A binder for this site on a bacterial DUF2283 domain-containing protein faces a chemically mixed surface. The site is built mostly from β-strands, and it intersperses many acidic side chains with a few basic ones and several nonpolar groups. Covering it means displacing water from both charges and hydrocarbon, which call for different partners. The binder here is a 124-residue nanobody (VHH).

Target sequence: MTPTVKYRSEDNAAYIRLSQQKIVDSAEVAPDVVFDYDAEGRIVGIELLDARRQLSPELLVEAA

Starting nanobody sequence: EVQLVESGGGVVQPGGSLRLSCAASGFTFSNYVMYWYRQAAGIERELIAAILPDGDTEYVDSVKGRFTISRDNSENTMYLQMNSLRAEDTGLYYCARSKRPFDYGPFQPTPASWGQGTLVTVSS

No binding has been measured; all structures and outcomes are computed predictions. Residues are numbered sequentially along each chain, not by an antibody scheme.

In the starting model, which serves as the first lead, the binder's CDR1 meets target Arg8 and Asp11. Its CDR3 supplies the remaining contacts through Lys99, Arg100, Pro101, Phe102, Tyr104 and Pro106. Each mutant is made from the current lead and compared with it.

With Asn31→Asp in CDR1, affinity for the target will probably fall sharply. The asparagine rests against target Arg8 and hydrogen-bonds to target Asp11, whereas the mutant has no reliably modelled binding position. Aspartate is similar in size but replaces a hydrogen-bond donor with a negative charge, which Asp11 plausibly repels. Asn31 is kept.

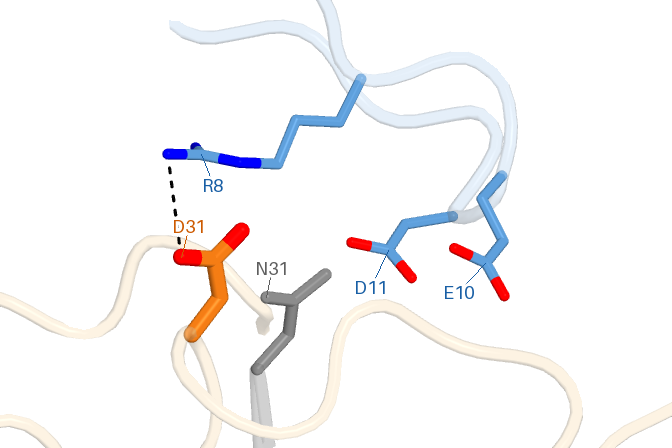
Asn31→Asp, with the old side chain in gray, the new one in orange and target Arg8, Glu10 and Asp11 in blue. Only one of the repeated predictions is pictured each time, with dashes for its possible hydrogen bonds; the text follows the consensus of the predictions, so the two can differ.

For this binder, Thr57→Ala in CDR2 together with Gly105→Leu in CDR3 is predicted to help binding. Position 57 makes no consistent contact in either form. Gly105 only grazes target Ile23, but leucine lies against target Ile23, Val24 and Asp25, probably burying nonpolar surface. Binder Asn31 and Gln108 gain hydrogen bonds to target Glu10 and Asp25, respectively, while binder Pro106 leaves Val24. This mutant alone cannot apportion the credit, and both mutations enter the current lead.

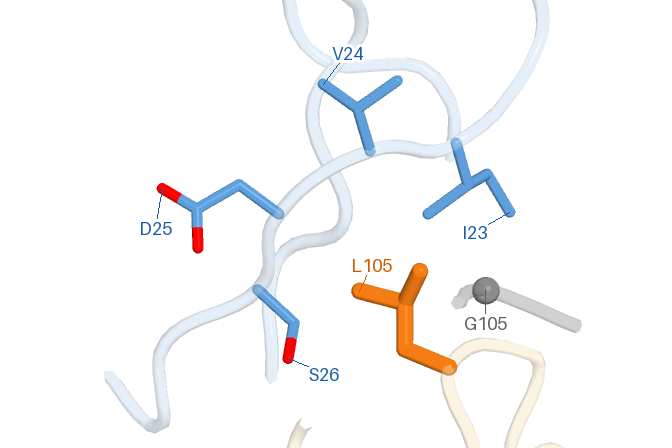
Gly105→Leu beside target Ile23, Val24, Asp25 and Ser26.

For binding to the target, the reversion Leu105→Gly is predicted to be very harmful. The packing against target Ile23, Val24 and Asp25 disappears, as does the hydrogen bond from binder Asn31 to target Glu10. Because Ala57 is still present, this comparison isolates the value of the leucine, which may both cover the patch and restrain the loop. Leu105 stays.

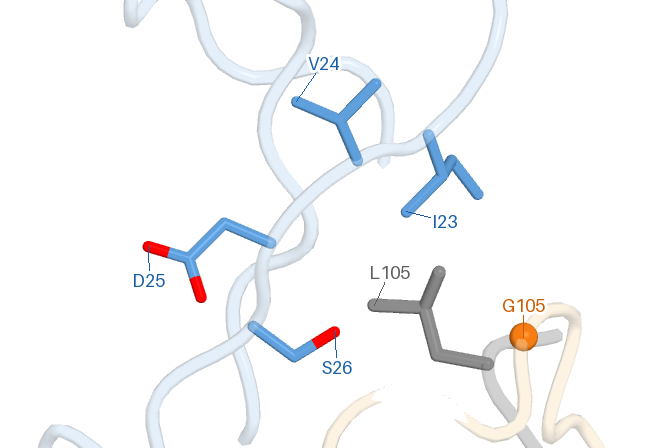
Leu105→Gly beside target Ile23, Val24, Asp25 and Ser26.

Computed against the current lead, now carrying Ala57 and Leu105, Asn31→Asp is strongly negative for binding. Here the asparagine hydrogen-bonds to both Glu10 and Asp11 of the target, so aspartate would face two carboxylates. The mutant again cannot be placed with confidence and is dropped.

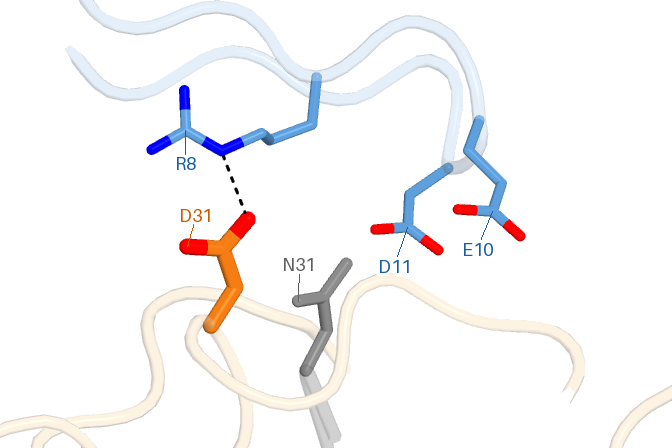
Asn31→Asp with target Arg8, Glu10 and Asp11.

In the event of Arg100→Met in CDR3, affinity is expected to decrease greatly. The arginine forms salt bridges with target Asp36 and Glu47, hydrogen-bonds to target Ser26 and lies against target Val34. Methionine is long and flexible but offers the two acids no countercharge, which may explain why no dependable complex emerges. Arg100 is retained.

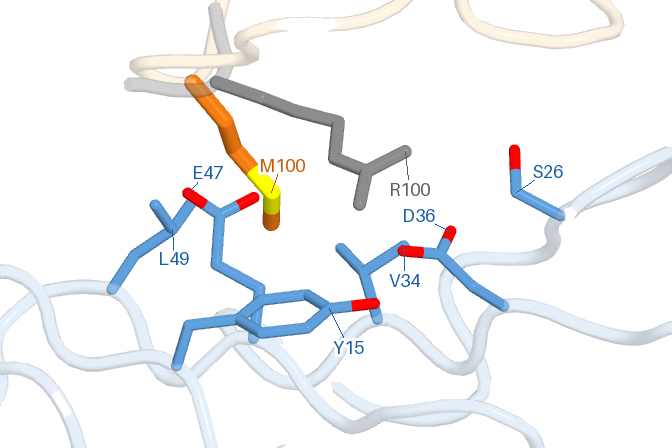
Arg100→Met laid onto the earlier design's pose, with target Ser26, Val34, Asp36 and Glu47.

For this binder, Thr28→Val in CDR1 with Pro101→Leu in CDR3 is expected to hinder binding. Valine settles against target Glu10, which threonine only brushes. Leucine keeps proline's contacts with target Asp11 and Ala13 and packs against target Arg8, but it loses target Leu49, and its backbone hydrogen bond moves from Arg8 to target Glu47. Binder Asn31 loses its contacts with Arg8 and Glu10, and binder Gln108 a hydrogen bond to the backbone of target Ser26. The bulkier leucine may displace its neighbours, although neither mutation is isolated. Both are discarded.

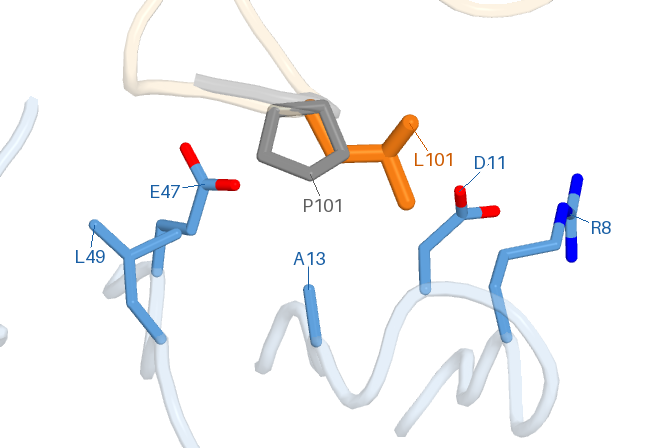
Pro101→Leu among target Arg8, Asp11, Ala13, Glu47 and Leu49.

For binding to the target, Phe102→His in CDR3 is modelled as highly detrimental. The phenyl ring nestles among target Lys6, Arg8, Ala13, Ala14, Tyr15 and Glu47, and the residue's backbone hydrogen-bonds to Glu47. Histidine retains only Arg8 and bonds to target Asp11 in a rearranged interface, where binder Tyr32 leaves Asp11 and binder Lys99 pairs with target Asp32. The smaller, more polar ring probably fills this pocket poorly, and Phe102 is kept.

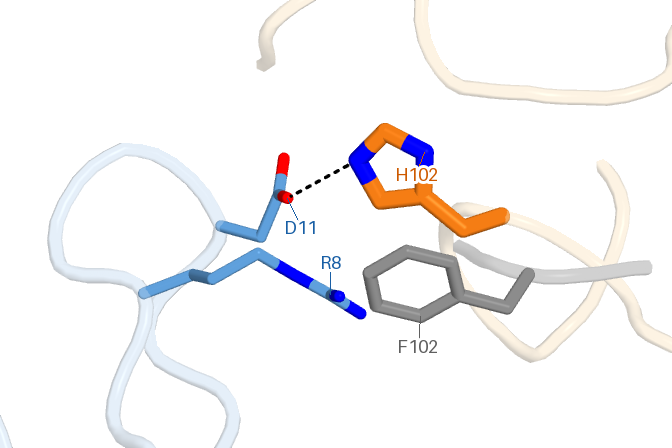
Phe102→His with target Arg8 and Asp11, the old binder laid onto the new pose.

Computed against the current lead, Arg100→Ile is strongly unfavourable for binding. No trustworthy arrangement of the two proteins is found. The short, branched hydrocarbon cannot reproduce the salt bridges to target Asp36 and Glu47, suggesting, as methionine does, that nonpolar bulk is not enough here. The mutant is set aside.

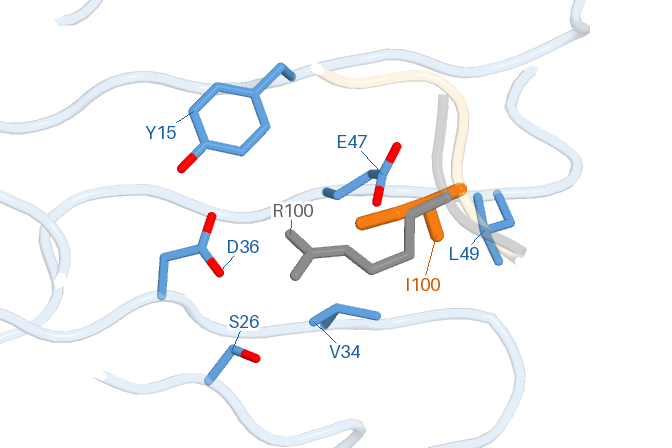
Arg100→Ile laid onto the earlier design's pose, with target Ser26, Val34, Asp36 and Glu47.

With both Arg100→Lys and Pro101→Gly, affinity is predicted to drop steeply. Lysine preserves the salt bridges to target Asp36 and Glu47 but not the hydrogen bond to target Ser26. Glycine makes backbone hydrogen bonds to target Arg8 and Glu47, yet gives up proline's packing against target Asp11, Ala13 and Leu49. Binder Tyr104 leaves target Tyr15, and hydrogen bonding to target Glu10 and Asp11 shifts partly from binder Asn31 and Tyr32 to Thr28. Lost packing and a looser loop are plausible causes, but either mutation could be responsible. Neither is kept.

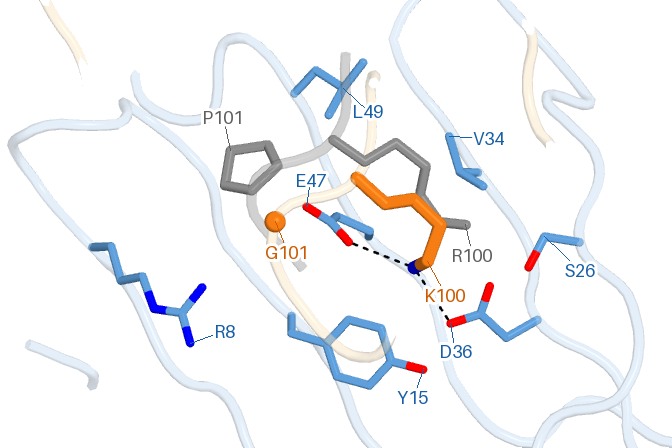
Arg100→Lys and Pro101→Gly with target Arg8, Tyr15, Ser26, Asp36, Glu47 and Leu49.

For this binder, Arg100→Lys combined with Tyr104→Val is predicted to hinder binding severely. In the current lead, Tyr104 of CDR3 leans on target Tyr15 and Ile23, which valine may be too short to span. Lysine, meanwhile, lacks arginine's broad hydrogen-bonding group. The mutant yields no reliable structure from which to judge the two changes, and it is rejected.

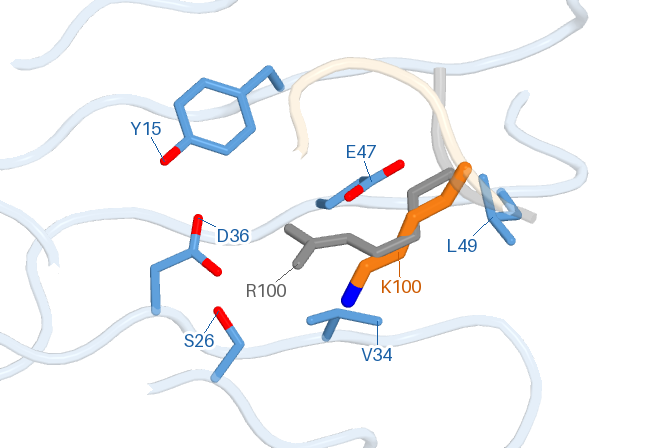
Arg100→Lys with target Tyr15, Ser26, Val34, Asp36 and Glu47.

For binding to the target, Tyr32→Lys in CDR1 is predicted to be beneficial. Tyrosine touches and hydrogen-bonds to target Asp11, whereas lysine forms a salt bridge with it. The charge pair apparently outweighs several costs: the lysine sits near positively charged target Arg8, binder Asn31 loses its hydrogen bonds to target Glu10 and Asp11, and binder Lys99 leaves target Leu49. Lys32 joins the current lead.

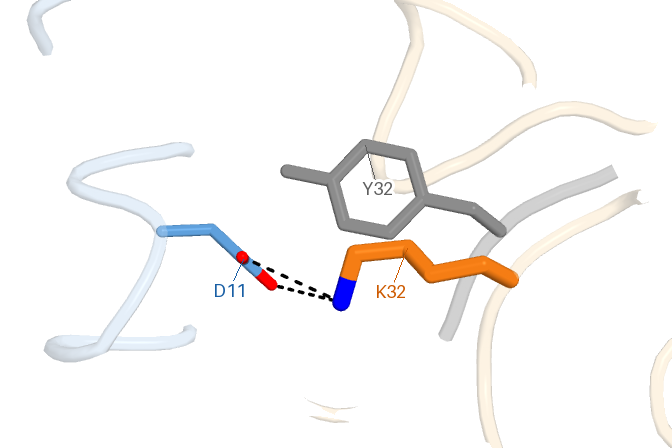
Tyr32→Lys beside target Asp11.

Computed against this lead, Asn31→Asp with Arg100→Thr is strongly negative for binding. Asn31 rests on target Arg8 and Arg100 bridges target Asp36 and Glu47, but the mutant has no credible bound arrangement. Adding an acid and removing a base both seem ill suited to this acidic site. Neither mutation is adopted.

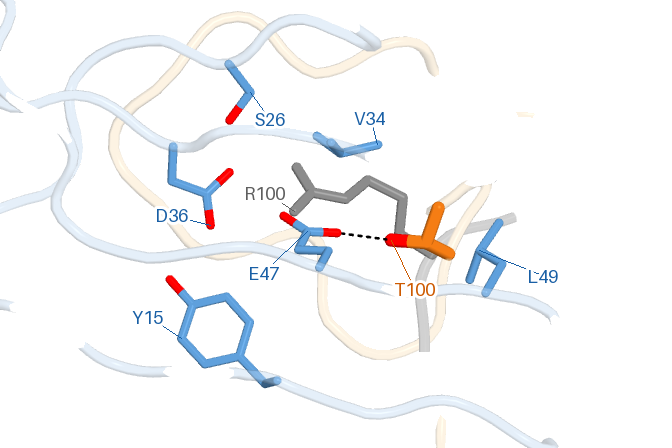
Arg100→Thr with target Ser26, Val34, Asp36 and Glu47.

In the event of Phe102→Lys, affinity is expected to fall greatly. The mutant cannot be positioned reliably on the target. A flat ring gives way to a flexible, charged chain, which would probably fill the pocket over target Ala13, Ala14 and Tyr15 poorly and be repelled by target Lys6 and Arg8. Phe102 remains.

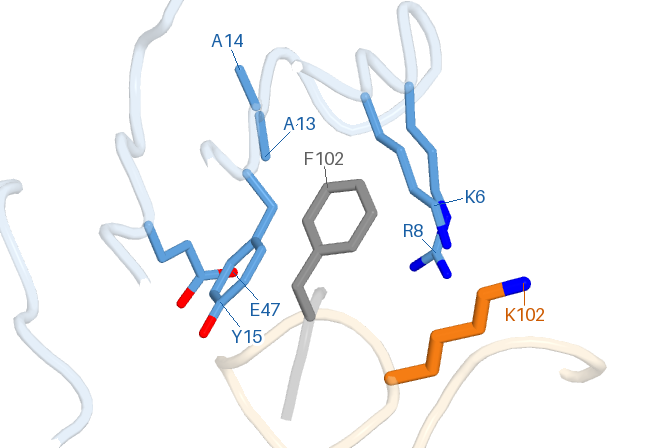
Phe102→Lys laid onto the earlier design's pose, with target Lys6, Arg8, Ala13, Ala14, Tyr15 and Glu47.

For this binder, Gln108→Asp in CDR3 is predicted to hinder binding. In the current lead, the glutamine only skims target Val24, Asp25 and Ser26. The new carboxylate sits close to that of Asp25, so repulsion is the likely cost, even at the rim of the interface. Gln108 stays.

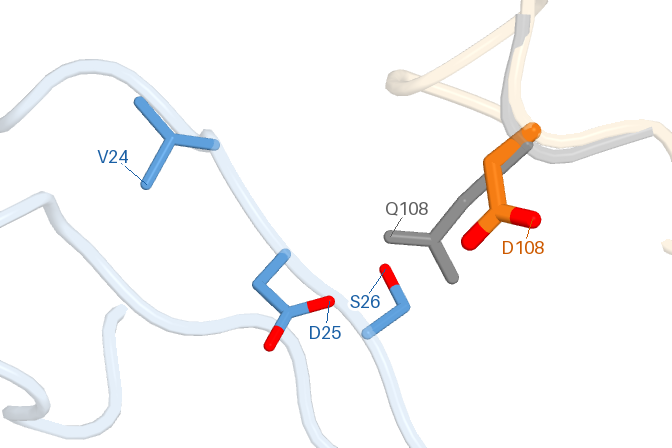
Gln108→Asp beside target Val24, Asp25 and Ser26.

For binding to the target, Thr28→Asn is modelled as inconsequential. Threonine scarcely reaches target Glu10, whereas asparagine lies against it and makes a hydrogen bond. At this peripheral position, the new bond may be worth little more than the bonds to water it replaces. The current lead keeps Thr28.

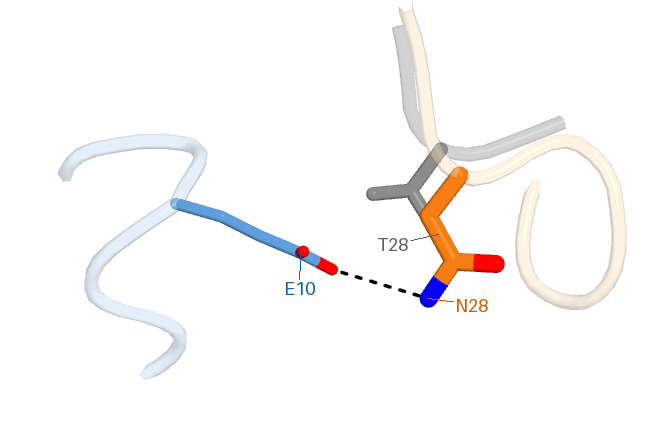
Thr28→Asn beside target Glu10.

Computed against the current lead, Arg100→Trp with Leu105→Val is strongly negative for binding, and no convincing complex forms. Tryptophan is bulky and cannot replace the salt bridges to target Asp36 and Glu47. Valine may also cover less of the stretch from target Ile23 to Ser26 than leucine does. The two effects cannot be separated, and both mutations are dropped.

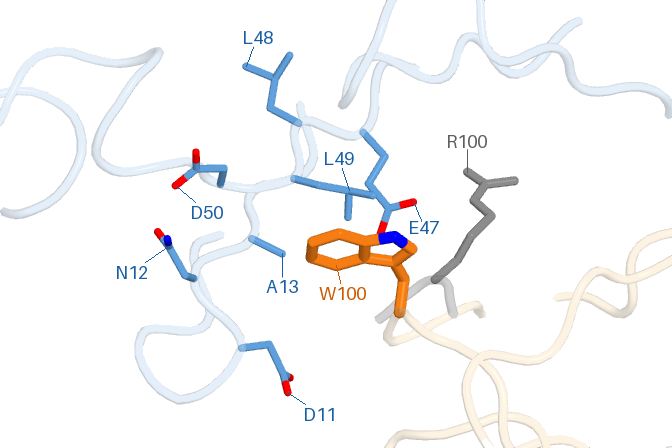
Arg100→Trp laid onto the earlier design's pose, with target Asp11, Ala13, Glu47, Leu49 and Asp50.

With Phe102→Tyr, predicted affinity stays about the same. Tyrosine keeps all of phenylalanine's pocket contacts and the backbone hydrogen bond to target Glu47, and it adds hydrogen bonds to the backbone of target Tyr7 and Arg8. These may only repay the cost of burying a hydroxyl group. Set beside histidine and lysine, the result suggests that the six-membered aromatic ring is what matters. Phe102 is carried forward.

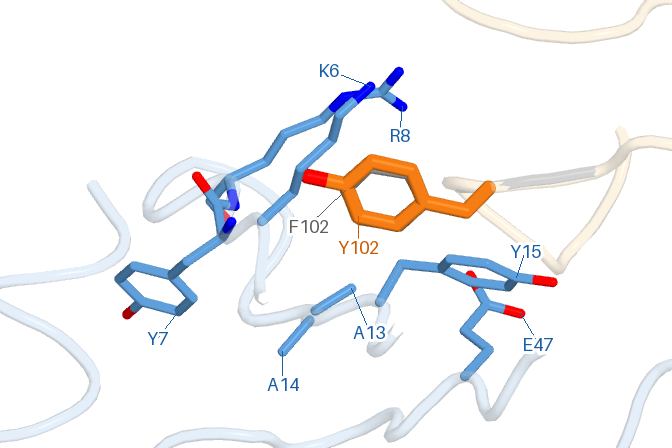
Phe102→Tyr among target Lys6, Tyr7, Arg8, Ala13, Tyr15 and Glu47.

For this binder, Thr28→Asp with Arg100→Pro is expected to hinder binding severely. The mutant's placement is too uncertain to give contacts. Proline removes the partner of target Asp36 and Glu47 and may distort CDR3, while aspartate would bring a like charge toward target Glu10. Losing the arginine could suffice, judging by the single mutants at that position. Neither mutation is kept.

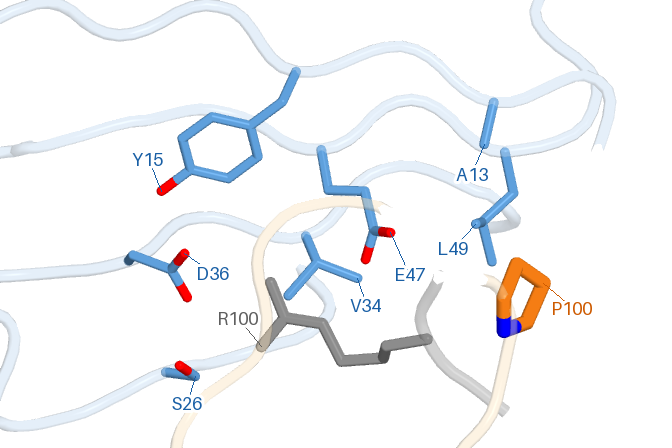
Arg100→Pro laid onto the earlier design's pose, with target Ser26, Val34, Asp36 and Glu47.

For binding to the target, Pro101→Ser is predicted to be beneficial. Serine gives up proline's packing against target Ala13 and Leu49 but still touches target Asp11, and its hydroxyl hydrogen-bonds to both Asp11 and target Arg8. Its backbone, which has the amide hydrogen that proline lacks, now bonds to target Glu47 as well as Arg8. Binder Asn31 regains its hydrogen bonds to target Glu10 and Asp11, and binder Thr28 settles against Glu10. Binder Lys32 loses its salt bridge to Asp11 along with its closeness to Arg8, and binder Arg100 no longer bonds to target Ser26. The new polar network apparently outweighs the losses, and Ser101 is adopted.

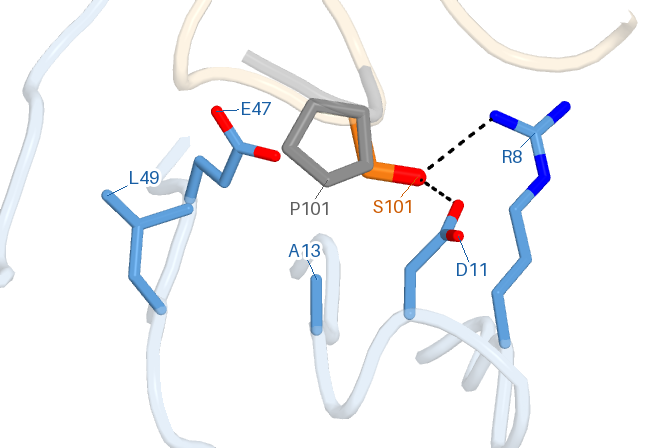
Pro101→Ser among target Arg8, Asp11, Ala13, Glu47 and Leu49.

The best design overall carries Tyr32→Lys, Thr57→Ala, Pro101→Ser and Gly105→Leu. It is predicted to bind far better than the starting nanobody, and its interface is modelled with confidence.

Final nanobody sequence: EVQLVESGGGVVQPGGSLRLSCAASGFTFSNKVMYWYRQAAGIERELIAAILPDGDAEYVDSVKGRFTISRDNSENTMYLQMNSLRAEDTGLYYCARSKRSFDYLPFQPTPASWGQGTLVTVSS

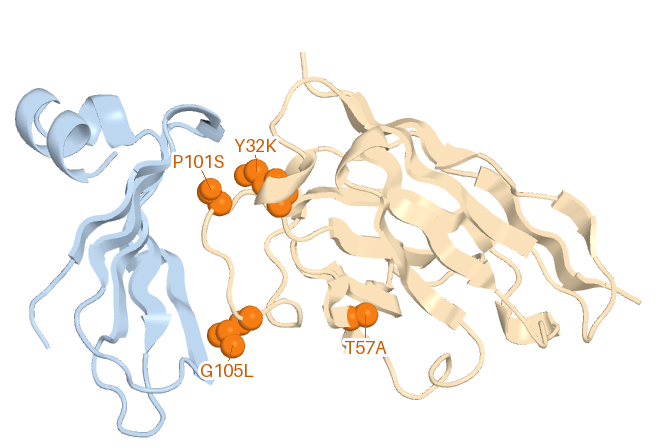
The whole final complex, with the target in pale blue, the binder in pale orange and the side chains that differ from the start as orange spheres.

The predictions favour an interface carried by the binder's CDR3. Position 100 calls for arginine to pair with target Asp36 and Glu47; every mutant lacking it fares far worse, although lysine is tested only alongside other mutations. Position 102 calls for phenylalanine or tyrosine in the pocket by target Arg8, Ala13 and Tyr15. Between them, a small hydrogen-bonding serine suits position 101, while leucine at 105 covers target Ile23 and Val24. Binder Lys99 pairs with target Glu28 and binder Tyr104 leans on target Tyr15 and Ile23, though neither is tested alone.

In CDR1, the models prefer neutral asparagine to aspartate at 31 and lysine to tyrosine at 32, even though the lysine's salt bridge does not persist in the final complex. They advise against acids at binder positions 31 and 108, which face target carboxylates, and against uncharged residues at 100, histidine or lysine at 102, and glycine at 105.